# A nanobody at the surface of a YgiT-type zinc finger protein

The starting design was a 120-residue nanobody that lay with its framework and CDR3 against a helix of its target, a YgiT-type zinc finger domain-containing protein from Viridibacillus.

Target sequence: MICGKCDCEKKPALVVQNFKLNGGELHIQNIPSSLCDCDVWIAPSIRMELQRYATENSHLQGIHNISFEEI

Starting nanobody: QVQLVESGGGMVQPGGSLRLSCAASGFTIEDYDTSWVRRAPGKGPEWVSTIEADGGDKDYADSVKGRFTISRDNAKNTLYLQMNSLKPEDTALYYCAKDFEEQDLKTGYWGQGTQVTVSS

All structures and effects on binding were computed, and none was tested by experiment. Numbering is sequential along each chain and follows no antibody scheme.

The binder's Ser35, Val37, Pro45, Trp47, Tyr95 and Trp110 covered a target patch formed by Trp41 and the helix residues Pro44, Ser45, Met48, Glu49 and Gln51. In CDR3, Asp99 and Phe100 met target Arg47, while Leu105 lay against target Phe19, Leu50, Gln51 and Ala54. Each candidate was made from, and compared with, the best design so far, called the parent.

## Facing target Pro44 and Arg47

Binder Ser35, in CDR1, rested on target Pro44. With S35Y, the modeled association seemed to deteriorate. The candidate could not be placed reliably, but a tyrosine ring may have been too large for the site.

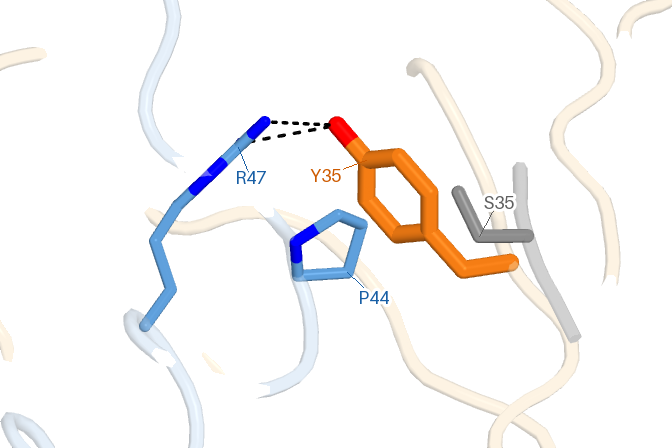
S35Y near target Pro44 and Arg47, with the old side chain gray, the new one orange and target residues blue. In every panel, a dashed line is a polar contact in that particular model; the discussion ignores those that don't recur across predictions.

Binder Asp99 formed a salt bridge with target Arg47. Once D99N was made, the predicted interaction was preserved, and the parent stayed. Asparagine lay against target Pro44 and Arg47, suggesting that a neutral residue of similar shape could stand in for the charged one.

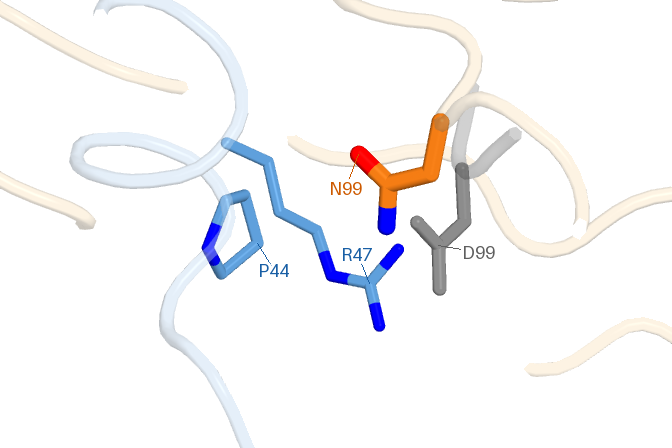
D99N beside target Pro44 and Arg47.

Binder Phe100 also leaned on target Arg47. With F100L, the nanobody was predicted to grip the target less well. No dependable pose emerged, leaving the loss unexplained.

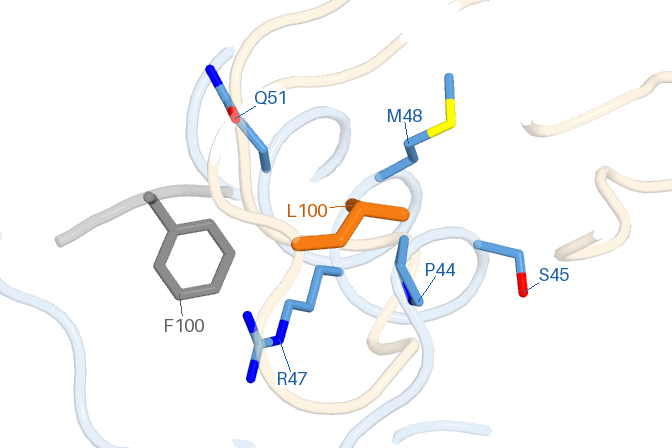
F100L laid onto the parent's pose, near target Pro44, Arg47, Met48 and Gln51.

The D99S candidate shortened the binder's salt-bridge partner for target Arg47, and the computed result was a loss relative to the parent. Its placement was uncertain. Since asparagine had been tolerated, the shorter reach of serine was a likelier cause than the missing charge alone.

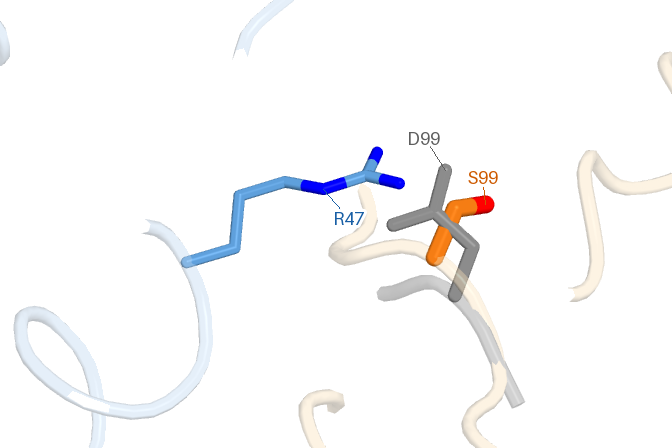
D99S beside target Arg47.

## The binder's loops around the helix and Phe19

E52H/G108I changed binder Glu52, which had no lasting target contact, and Gly108, whose backbone hydrogen-bonded to target Gln51. The candidate was predicted to bind far more tightly and became the parent.

Ile108 kept the hydrogen bond and added packing against target Pro44, Arg47 and Met48, while His52 found no steady partner. The pose shifted, so that binder Leu105 left target Gln51 and binder Lys106 settled against target Asn18 and Phe19. Burying helix surface under isoleucine was a plausible source of the gain, although neither substitution was tested alone.

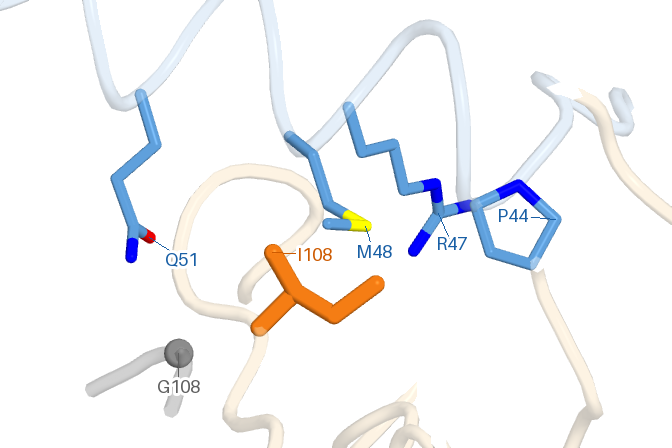
G108I among target Pro44, Arg47, Met48 and Gln51.

Binder Ser35 touched target Pro44, whereas binder Glu102 had no regular partner. With S35L/E102Q, the modeled association seemed to deteriorate sharply. No reliable pose was found. Crowding at position 35 would agree with the tyrosine result, but E102Q could also have contributed.

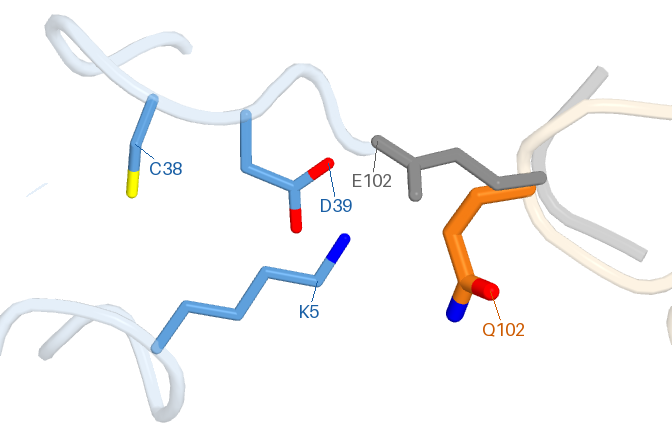
E102Q laid onto the parent's pose, near target Lys5, Cys38 and Asp39.

Binder Lys106 lay against target Asn18 and Phe19 and hydrogen-bonded to the Asn18 backbone. Once K106E was made, the computed interaction was preserved, and lysine was retained. Glutamate kept only the Phe19 contact, implying that neither the positive charge nor that hydrogen bond was essential.

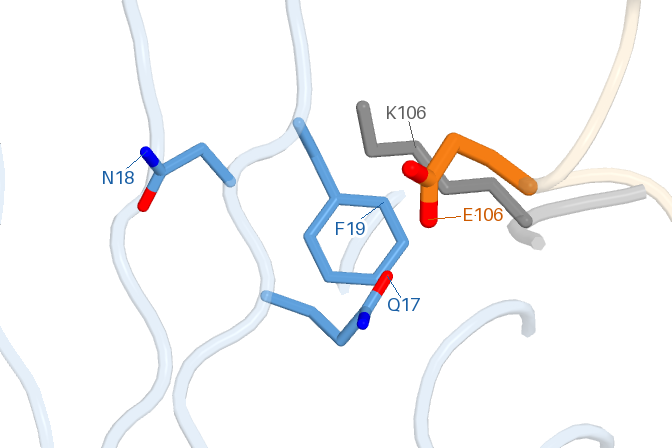
K106E beside target Gln17, Asn18 and Phe19.

In CDR2, binder Asp59 made no consistent contact with the target. With D59S, the expected grip was about the same, and the parent stood. Serine was equally unengaged, and binder Lys106 lost its packing on target Asn18 at no apparent cost.

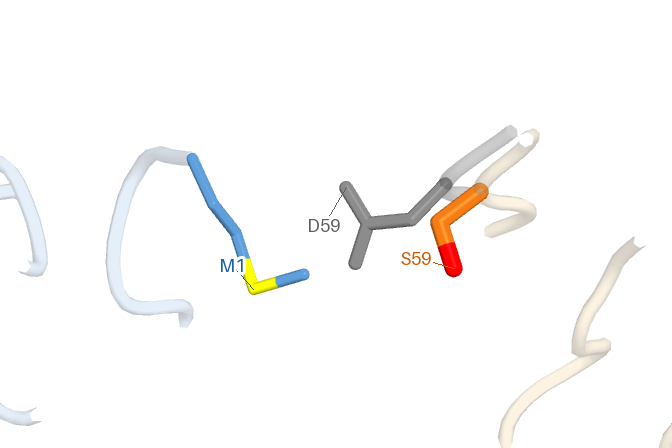
D59S near target Met1.

The D99V/K106R candidate replaced the binder's partner for target Arg47 and its partner for target Asn18 and Phe19. The predicted result was a loss in binding. Val99 touched Arg47 without a salt bridge, Arg106 merely grazed target Gln51, and binder Trp47 gained contact with target Ala43. Either valine's branched shape or the departure from Phe19 might have been responsible.

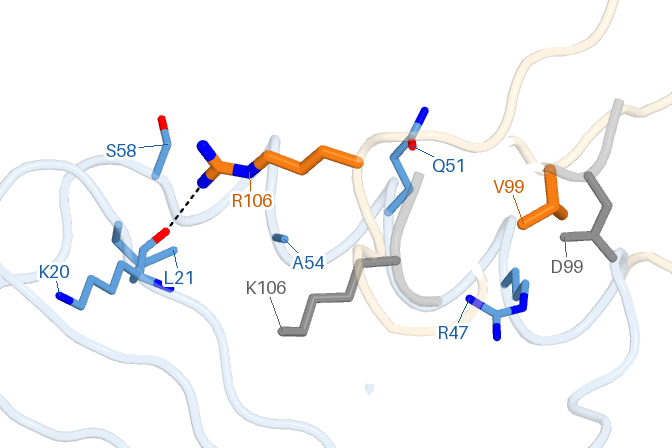
D99V/K106R with the parent laid onto the new pose, near target residues including Lys20, Arg47, Gln51 and Ala54.

D57I replaced a CDR2 aspartate that had no steady hold on the target. In the model it was probably indistinguishable from the parent, and it was not kept. Isoleucine found no partner either, so its nonpolar surface apparently went unused.

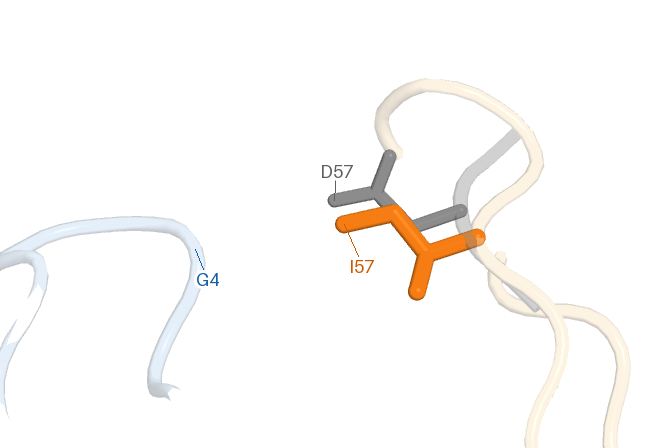
D57I near target Gly4.

Binder Leu105 by now only brushed target Gln17 and Arg47. With L105I, the modeled association seemed to hold, and the parent remained. Ile105 made no lasting contact, and binder Lys106 lost its packing on target Asn18 and Phe19, suggesting that this stretch contributed little as it then stood.

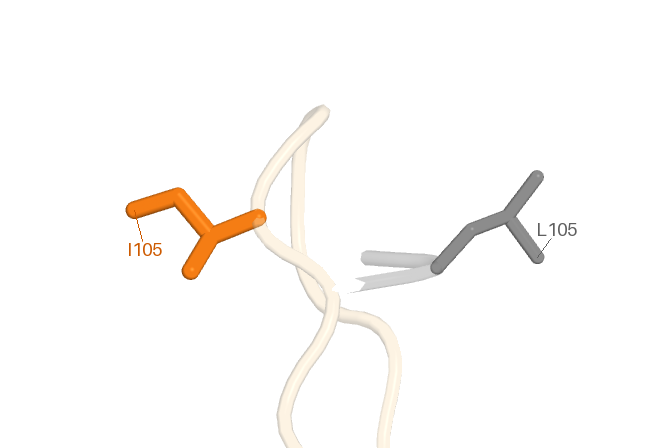
L105I with the parent laid onto the new pose and no target residue close enough to draw.

Binder Thr107 skimmed target Gln51. Once T107V was made, the predicted interaction was again preserved, and threonine stayed. Valine only grazed target Arg47 and Gln51, and the same Lys106 packing disappeared. The threonine hydroxyl thus seemed dispensable.

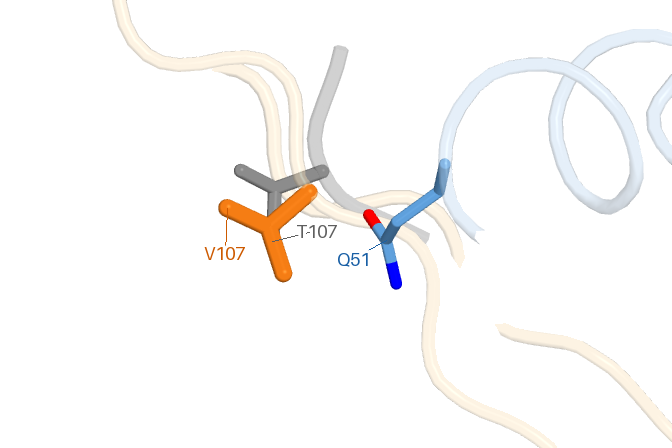
T107V beside target Gln51.

## CDR2 and the target's N-terminal loop

Binder Asp57 was still without a stable contact. With D57R, the nanobody was predicted to grip the target better, and this candidate became the parent. Arg57 hydrogen-bonded to the backbone of target Ile2 and lay against Gly4. Binder Trp47 also picked up target Met1, while Lys106 lost its packing on target Asn18. A long side chain ending in hydrogen-bond donors could probably engage backbone that aspartate and isoleucine could not.

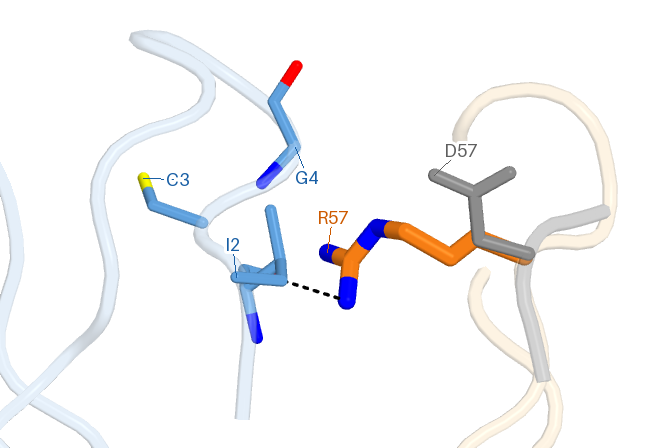
D57R beside target Ile2, Cys3 and Gly4.

The R57K candidate kept the positive charge facing target Ile2 and Gly4, and the computed result was a loss relative to the parent. Lysine scarcely reached either residue, and a contact that binder Asp59 made with target Met1 in the parent disappeared. Charge alone appeared insufficient without arginine's longer reach and flat guanidinium group.

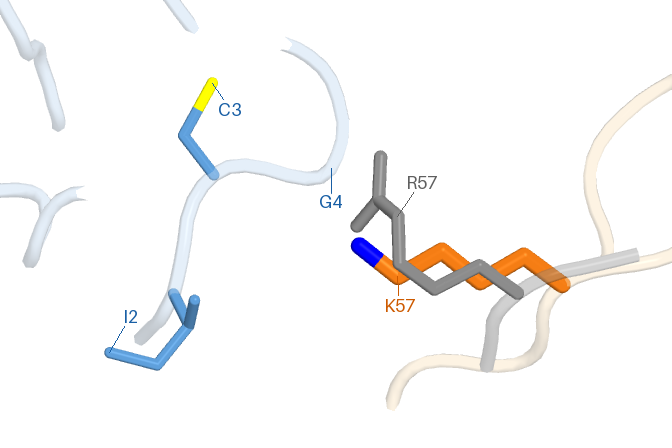
R57K beside target Ile2, Cys3 and Gly4.

R57Y put an aromatic ring in place of the same arginine. The prediction was for probably looser binding. Tyrosine only brushed target Gly4, and binder Asp59 again lost target Met1. As with lysine, the missing hydrogen bond to Ile2 was a likely cause.

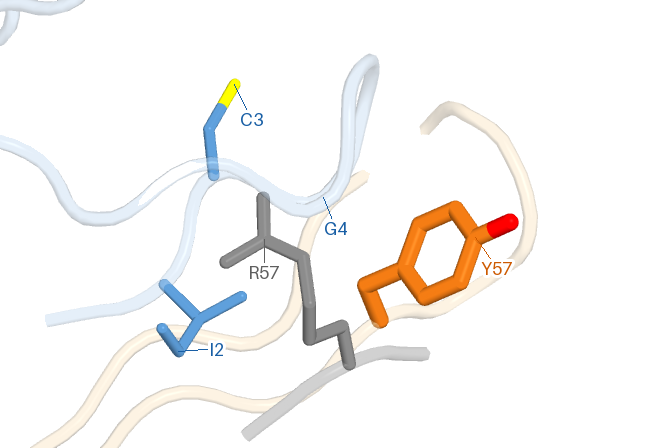
R57Y beside target Ile2, Cys3 and Gly4.

## CDR3 and CDR2 across the target surface

Binder Phe100 made only glancing contact with target Arg47 in this parent. With F100P, the modeled association seemed to improve, and proline was carried forward. Pro100 rested against Arg47, although binder Asp99 lost its packing and salt bridge there and binder Trp47 left target Met1. Proline restricts the backbone and may have shaped CDR3 in a way that leucine, tried in the starting design, could not.

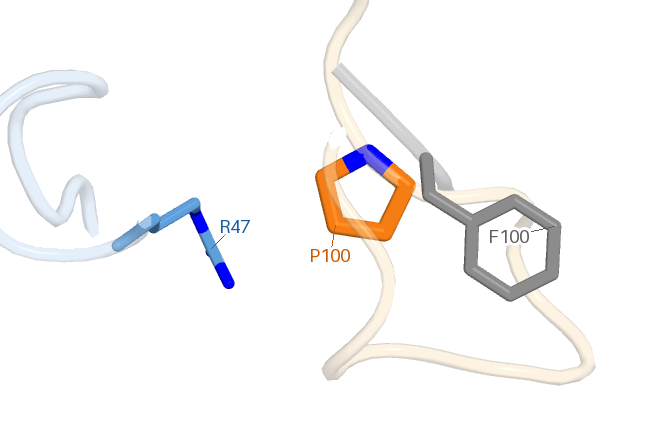
F100P beside target Arg47.

Binder Asp59 lay against target Met1. Once D59K was made, the predicted interaction was severely undermined. Lysine lost Met1 and hardly touched target Trp41. Serine had been tolerated before Arg57 arrived, so the trouble may have been a longer, positive side chain near that arginine.

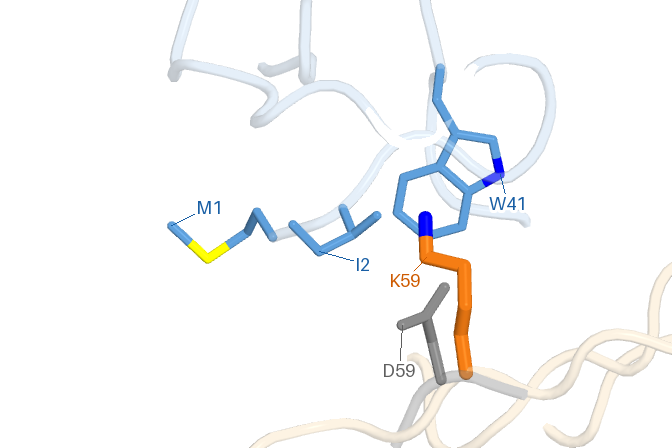
D59K near target Met1, Ile2 and Trp41.

Binder Lys106 touched target Phe19 and hydrogen-bonded to the Asn18 backbone. With K106L, the expected grip was better, and the candidate became the parent. Leucine nestled against target Phe19, Leu50 and Ala54 and made a backbone hydrogen bond to Gln51, much as Leu105 had at the start. Elsewhere, binder His52 met target Trp41, binder Trp110 met Gln51, and the Asp99 salt bridge returned. The nonpolar patch between strand and helix probably suited leucine better than the charged residues tried here.

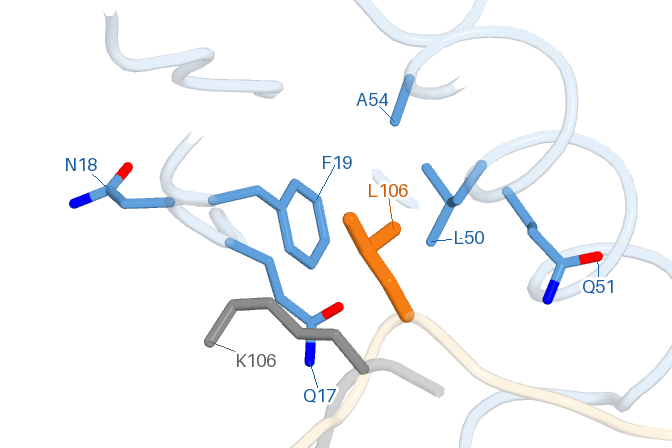
K106L among target residues including Phe19, Leu50, Gln51 and Ala54.

The R57W/D59L candidate replaced the binder's arginine at target Ile2 and Gly4 and its aspartate at target Met1. The computed result was a large loss. Trp57 lay on Gly4 and hydrogen-bonded to its backbone instead of that of Ile2, while Leu59 met target Trp41. Binder His52 lost Trp41, and Asp99 lost its salt bridge. The new contacts apparently displaced more useful ones, though the two effects could not be separated.

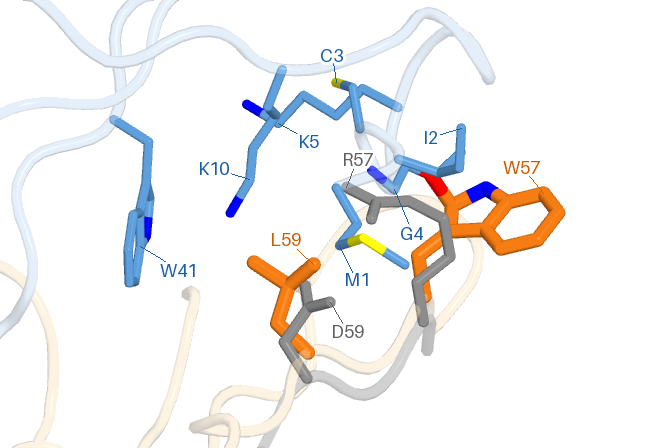
R57W/D59L near target residues including Met1, Ile2, Gly4 and Trp41.

## The interface as a whole

The best design carried E52H/D57R/F100P/K106L/G108I. It was predicted to bind far better than the starting nanobody, and its interface was modeled with confidence.

Final nanobody: QVQLVESGGGMVQPGGSLRLSCAASGFTIEDYDTSWVRRAPGKGPEWVSTIHADGGRKDYADSVKGRFTISRDNAKNTLYLQMNSLKPEDTALYYCAKDPEEQDLLTIYWGQGTQVTVSS

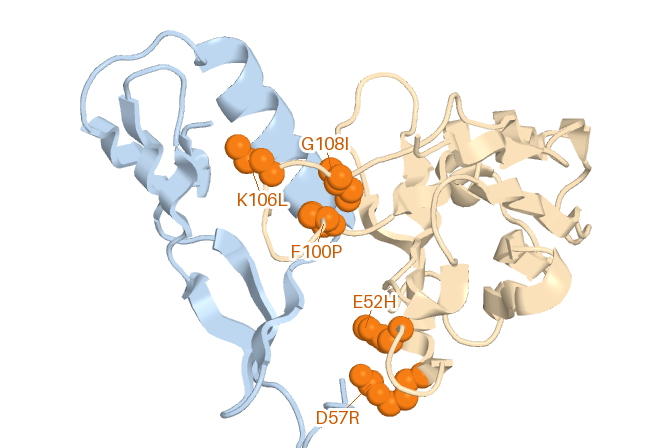
The final complex, with the target pale blue, the binder pale orange and side chains that differ from the start as orange spheres.

The predictions favored a binder that covered the target helix with nonpolar side chains. Framework Val37, Pro45, Trp47 and Trp110 supplied the base, Ile108 lay along the helix, and Leu106 occupied the patch at target Phe19, Leu50 and Ala54. Opposite target Arg47, they favored proline at binder position 100 and aspartate at 99, where asparagine also served in the starting design. At the target's N-terminal loop, the preference was for an arginine at binder position 57 that could hydrogen-bond to the Ile2 backbone, with Asp59 retained beside it.

Conservative substitutions at binder positions 105 and 107 made little predicted difference. The models argued against bulk at 35, serine at 99, leucine at 100, lysine at 59, and replacing Arg57 with lysine or tyrosine. They also strongly disfavored exchanging the polar pair at 57 and 59 for large hydrophobic residues.